Engineer: What surface does this 64-residue minibinder cover?

Analyst: A hydrophobic patch, an exposed strand edge and nearby charged loops on a Leuconostoc PemK/MazF family toxin, from a type II toxin-antitoxin system. Every structure and outcome here is computed, not measured.

Engineer: The target sequence is: MRDEQVPEMKIYTVDIPYEDIPGSKYRPALVIGMRNGYINVLKITKEHDEKSKAIQDIYYKIEEWQEAGLKVQSYVDCHRTYNVSQDYILRNQPKGELTSKDKTKLFAFVHKLLKAGKIK

The starting binder, our first parent, is: MSFSELFGALIDKPQRRGAENQVFITPDGITTVYPDGSRRWMPLAPNPDYRDKPDYDDDDYRYR

In silico complex, binder last:
Amino acid sequence: MRDEQVPEMKIYTVDIPYEDIPGSKYRPALVIGMRNGYINVLKITKEHDEKSKAIQDIYYKIEEWQEAGLKVQSYVDCHRTYNVSQDYILRNQPKGELTSKDKTKLFAFVHKLLKAGKIK
Amino acid sequence: MSFSELFGALIDKPQRRGAENQVFITPDGITTVYPDGSRRWMPLAPNPDYRDKPDYDDDDYRYR
Repeated sequence: MRDEQVPEMKIYTVDIPYEDIPGSKYRPALVIGMRNGYINVLKITKEHDEKSKAIQDIYYKIEEWQEAGLKVQSYVDCHRTYNVSQDYILRNQPKGELTSKDKTKLFAFVHKLLKAGKIK
Repeated sequence: MSFSELFGALIDKPQRRGAENQVFITPDGITTVYPDGSRRWMPLAPNPDYRDKPDYDDDDYRYR
């Protein structure tokens, strides 16, 4: 039975595959919900300034990253989601959780991107 | 609009240039499902060097 306590806005370390080369990296990821029995996450990255403008426009800059349990200035990559099995997430302790300020600002950021058609 | 509704819209296949594959991650491995229904499996080794040393420097060449 699915546990109704999805750890939304908590940050876990998760194996995320590279998009363009073989392999994966064990990196922070933000839980945003559950769909079809999987926990859905957005990856968190520190790589912002080296990216194209189009990529930078879909990265949310985390303002209170230290309070969230992150070690460096980090960004939520909003361009796509990943599906993580429940036993991967629920066996582990979160590394942190976004603050209320960042939850509110991330909501507004994603809403603006959807409204503008940037992540339809 | 609730967080659940907003992030549900994000989870549902937002329009992007290119393919819209799905990625499923378990402790044993990662499955990629392509739009044509084909699948690829990548096993995850229980290698602490990869799991205990997150490194953001070499991800996401796709949009550079």

Binder Leu6 rests against target Phe107, Val110, His111 and Leu114. Give me a call on p.Leu6Val: keep, cut, or indifferent?

Analyst: Indifferent; predicted binding is flat, so the parent stays. Valine loses Leu114 but holds the others, which apparently suffices.

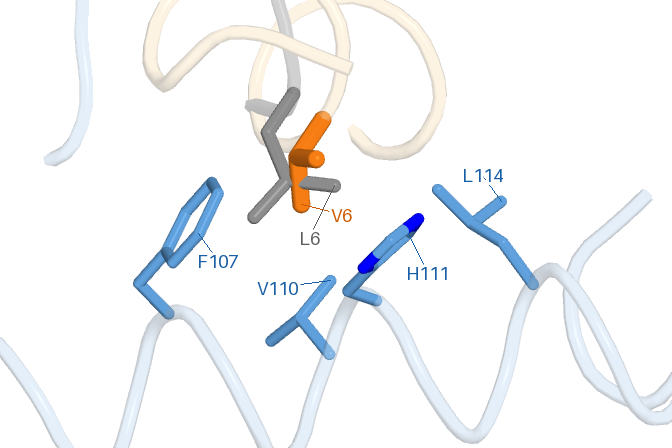
p.Leu6Val beside target Phe107, Val110, His111 and Leu114, with the old side chain gray, the new orange and target residues blue. Each close-up shows one of several predicted models, with close polar atoms joined by dashes; the description keeps to bonds found in a majority of the models.

Engineer: Binder Ile25 contacts target Val14, Tyr82, Val84 and Tyr88, pairing backbones with Asn83 and Ser85. After p.Ile25Asp, how well does it bind?

Analyst: Probably far less well, and no reliable pose emerges. Burying a charge among hydrophobic side chains likely disrupts the strand pairing too.

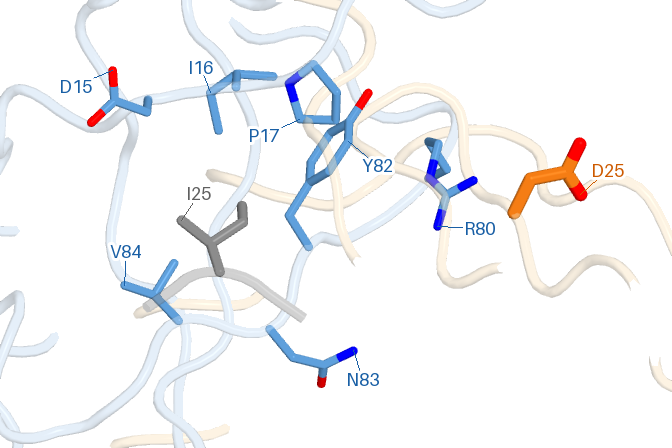
p.Ile25Asp, overlaid on the parent's pose, near target Tyr82, Asn83 and Val84.

Engineer: Binder Ile11 meets target Ile32, Arg35 and Asn40; binder Ile30 meets Asp15 and Pro17. Does p.Ile11Gln with p.Ile30Leu bind less or more avidly?

Analyst: About equally, by prediction. Gln11 only grazes target Thr81, and Leu30 retains Pro17. The pose shifts, perhaps compensating with new helix contacts.

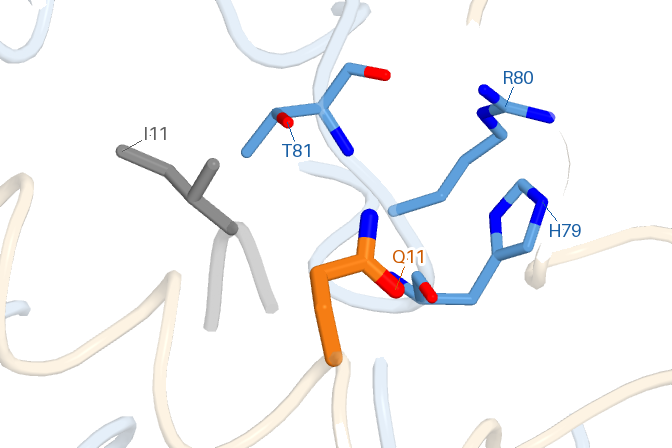
p.Ile11Gln near target His79, Arg80 and Thr81.

Engineer: Binder Pro14, in the first helix, and Glu20, in a loop, have no steady partners. Your call on p.Pro14Asn with p.Glu20Leu?

Analyst: Keep; predicted binding improves, making this the parent. Asn14 hydrogen-bonds to target Thr81, and both new residues lie against Arg80. Those contacts may help, as may relieving the helix of proline, but neither swap is isolated.

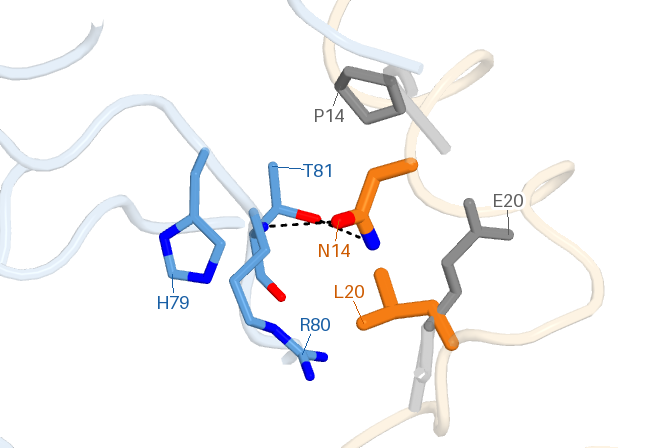
p.Pro14Asn and p.Glu20Leu near target His79, Arg80 and Thr81.

Engineer: In the binder's tail, Arg62 now brushes target Tyr18. How is binding after p.Arg62Asn?

Analyst: Probably about as good as before. Asparagine also just brushes Tyr18, suggesting little depends on it.

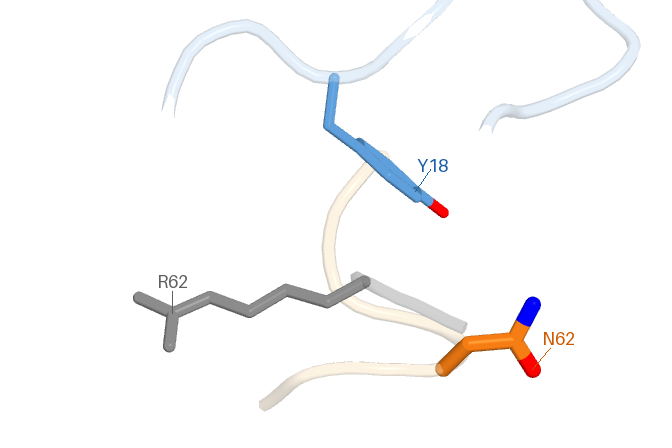
p.Arg62Asn beside target Tyr18.

Engineer: Binder Asn21 hydrogen-bonds to target Arg80, and binder Tyr50 skims Tyr26. Is p.Asn21Tyr with p.Tyr50Asn less or more avid?

Analyst: Less avid, in the model. Asn50 contacts Tyr26, while Tyr21 keeps the backbone bond to Arg80 but trades the side-chain bond for packing. Binder Asn14 loses a bond to Thr81, and Leu20 leaves Arg80. Tyrosine may crowd that network, though either swap could be responsible.

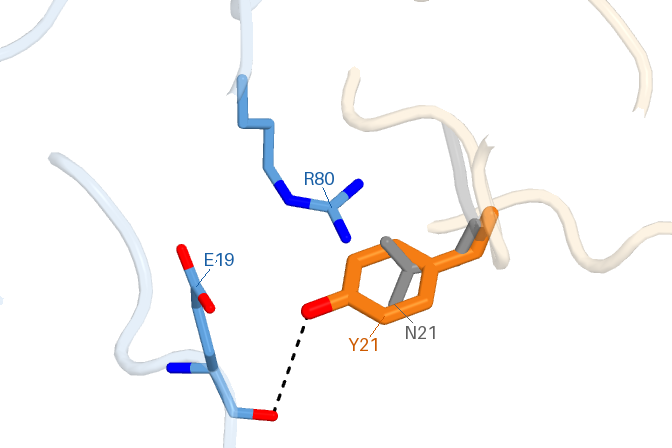
p.Asn21Tyr near target Glu19 and Arg80.

Engineer: Binder Phe7 nestles among target Met9, Ile32, Leu106 and Val110; binder Leu44 touches Asp15. Keep or cut p.Phe7Gly with p.Leu44Phe?

Analyst: Cut; predicted binding worsens. Phe44 retains Asp15, but Gly7 scarcely reaches Ile32. Glycine plausibly leaves a cavity and loosens the helix, although the swaps' effects can't be separated.

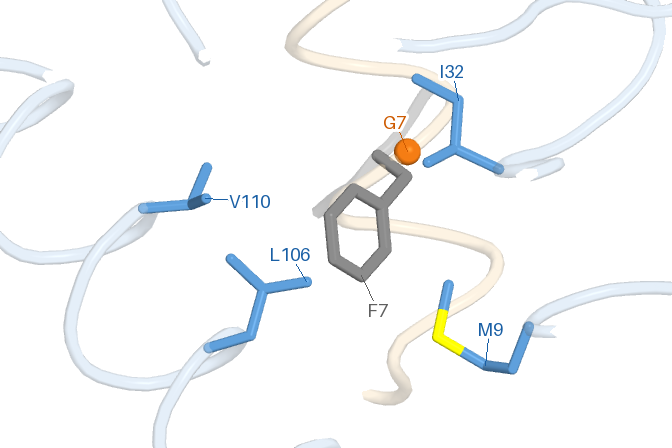
p.Phe7Gly among target Met9, Ile32, Leu106 and Val110.

Engineer: Back to binder Arg62, grazing target Tyr18. How well does the p.Arg62Met variant bind?

Analyst: Probably as well as the parent. Methionine hardly reaches target Asp20, so it likely buries little surface.

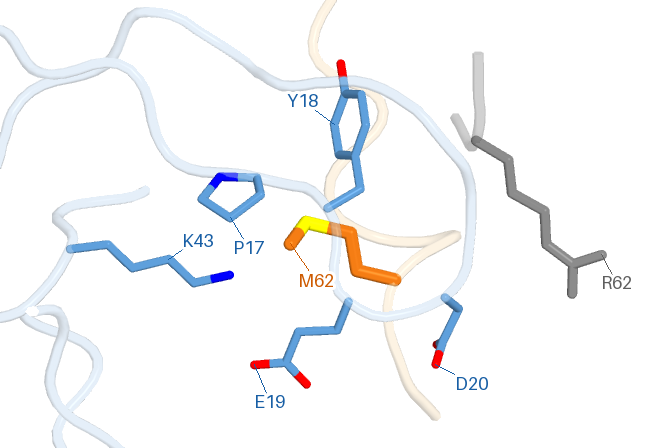
p.Arg62Met near target Tyr18 and Asp20.

Engineer: Binder Phe24, on the pairing strand, leans on target Tyr38 and Asn83. Less or more avid with p.Phe24Tyr?

Analyst: About equally avid, as modelled. Tyrosine keeps both partners, so the shared ring seems sufficient.

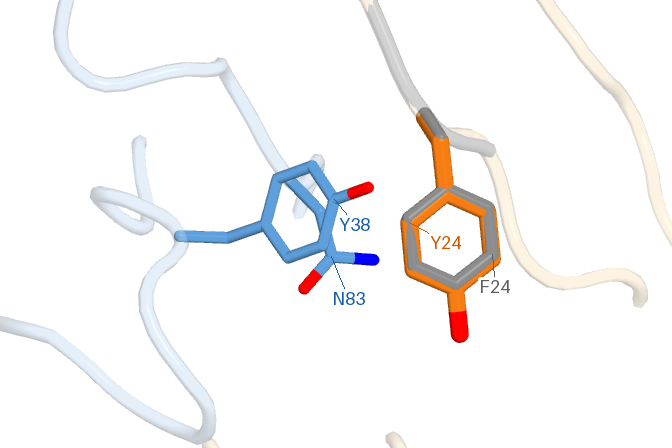
p.Phe24Tyr beside target Tyr38 and Asn83.

Engineer: Binder Ile11 covers target Ile32, Gly33, Arg35 and Asn40. Your call on p.Ile11Thr?

Analyst: Indifferent; computed binding is flat. Threonine retains only Arg35 and Asn40. With glutamine also tolerated, this position seems not to require a hydrophobic side chain.

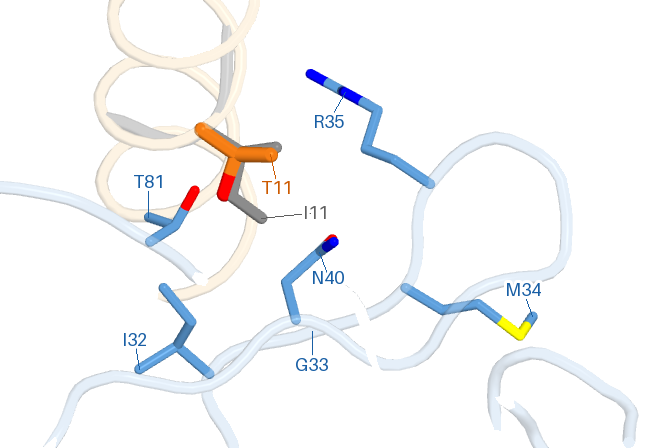
p.Ile11Thr near target Ile32, Gly33, Arg35 and Asn40.

Engineer: Binder Asp59 forms a salt bridge with target Lys25 but sits against the like-charged Glu47. How is binding after p.Asp59Asn?

Analyst: Probably much the same. Asparagine has no steady partner; losing both attraction and repulsion may even out.

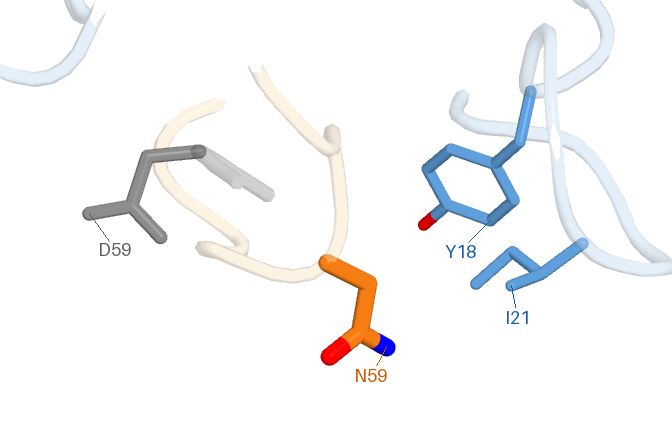
p.Asp59Asn with target Tyr18 and Ile21.

Engineer: Binder Leu10 contacts target Leu42 and Ile119, and Asp59 has those same charged neighbours. Does p.Leu10His with p.Asp59Gln bind less or more avidly?

Analyst: Less avidly, the prediction says. His10 keeps Ile119 and exchanges Leu42 for target Leu114; Gln59 finds no lasting contact. Since neutralizing Asp59 is tolerated, I suspect the polar histidine in a hydrophobic patch, without proof.

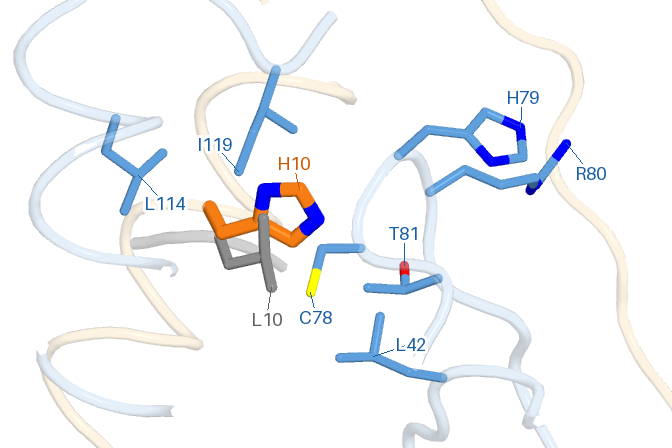
p.Leu10His near target Leu42, Leu114 and Ile119.

Engineer: Binder Ser4, early in the first helix, just reaches target Glu8. Keep, cut, or indifferent on p.Ser4Arg?

Analyst: Keep; predicted binding improves, and this becomes the parent. Arginine forms a salt bridge with Glu8, lies against target Asp3 and hydrogen-bonds to its backbone. Its length and positive charge likely suit this acidic corner.

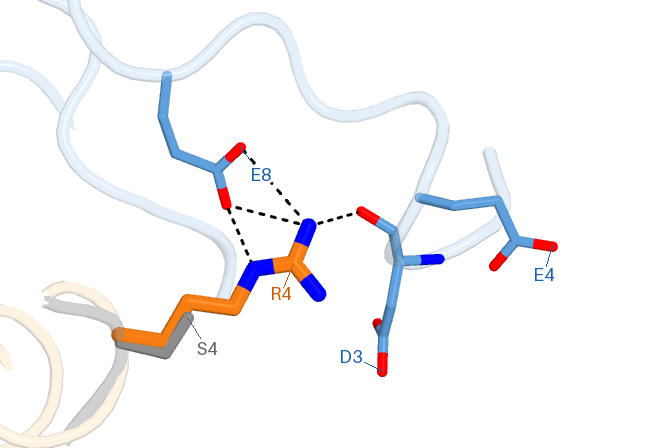
p.Ser4Arg near target Asp3, Glu4 and Glu8.

Engineer: Binder Met42, on the third strand, rests on target Gly23. How well does p.Met42Gln bind?

Analyst: Probably about as well as before. Glutamine hydrogen-bonds to Gly23's backbone, perhaps an even trade for the packing.

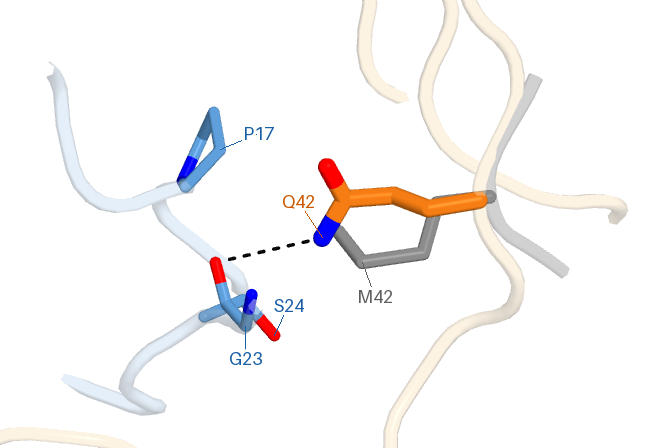
p.Met42Gln near target Pro17, Gly23 and Ser24.

Engineer: Binder loop residue Lys53 has no regular partner. Less or more avid with p.Lys53Arg?

Analyst: Expect roughly equal avidity. Arginine reaches target Tyr26, but that contact apparently adds little.

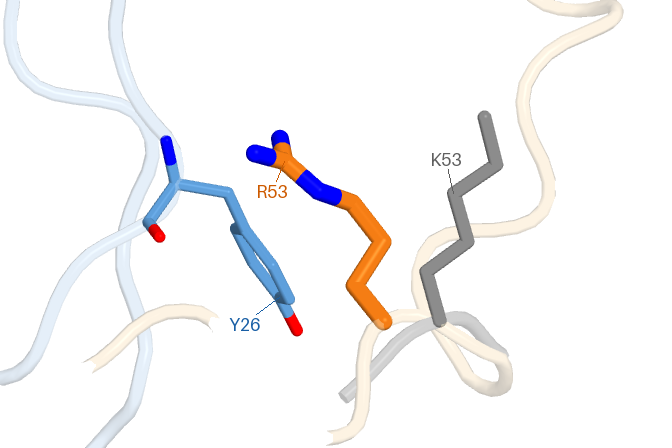
p.Lys53Arg beside target Tyr26.

Engineer: Binder Met1 skims target Phe107 and His111, while binder Arg62 now lacks steady contact. Your call on p.Met1Gln with p.Arg62Tyr?

Analyst: Indifferent; modelled binding is flat. Gln1 skims the same pair and Tyr62 brushes target Tyr18. Both positions seem peripheral.

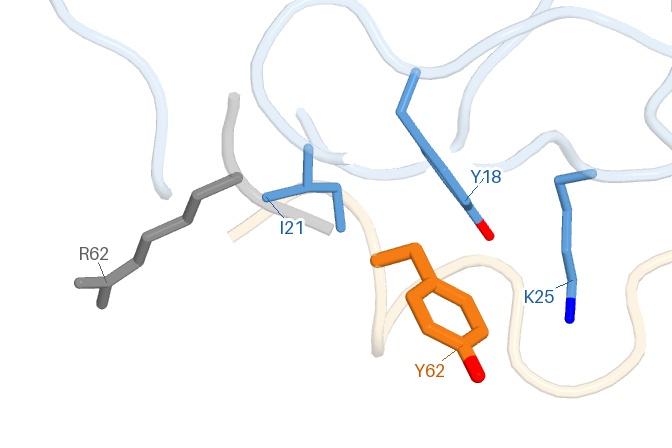
p.Arg62Tyr near target Tyr18, Ile21 and Lys25.

Engineer: And how is binding after p.Arg62Tyr alone, replacing that unengaged arginine?

Analyst: Probably about unchanged. Here tyrosine grazes target Glu47 and Glu50; the shifting partners suggest a mobile tail.

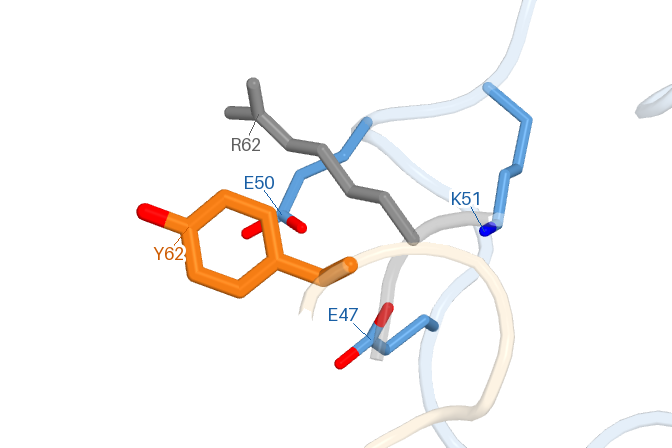
p.Arg62Tyr near target Glu47, Glu50 and Lys51.

Engineer: Which design comes out best?

Analyst: The one carrying p.Ser4Arg, p.Pro14Asn and p.Glu20Leu, predicted to bind far better than the start, with a confidently modelled interface: MSFRELFGALIDKNQRRGALNQVFITPDGITTVYPDGSRRWMPLAPNPDYRDKPDYDDDDYRYR

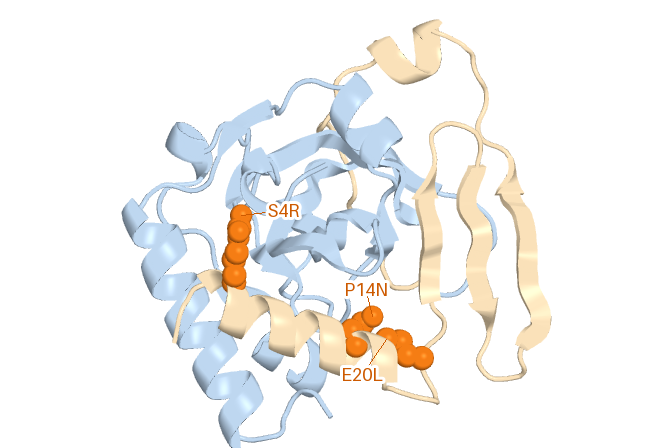
The final complex, target pale blue and binder pale orange, with side chains that differ from the start as orange spheres.

Engineer: So what does this target want from a binder?

Analyst: The predictions favor a hydrophobic helix face, with binder Phe3, Leu6, Phe7 and Leu10 covering the patch around target Ile32, Phe107 and Val110. They also favor a strand paired with target Asn83 and Ser85, carrying hydrophobic Ile25 beside an aromatic residue at 24.

Around that core, they favor binder Arg4 by target Asp3 and Glu8, and the combination of binder Asn14, Leu20 and Asn21 for hydrogen bonds and packing at target Arg80 and Thr81.

Above all, they argue against aspartate at binder position 25. Glycine at 7, histidine at 10 and tyrosine at 21 are suspect too, though each appears only alongside another swap. Valine at 6 and the swaps tried at 1, 11, 30, 42, 53 and 62 make little predicted difference, as does asparagine at 59.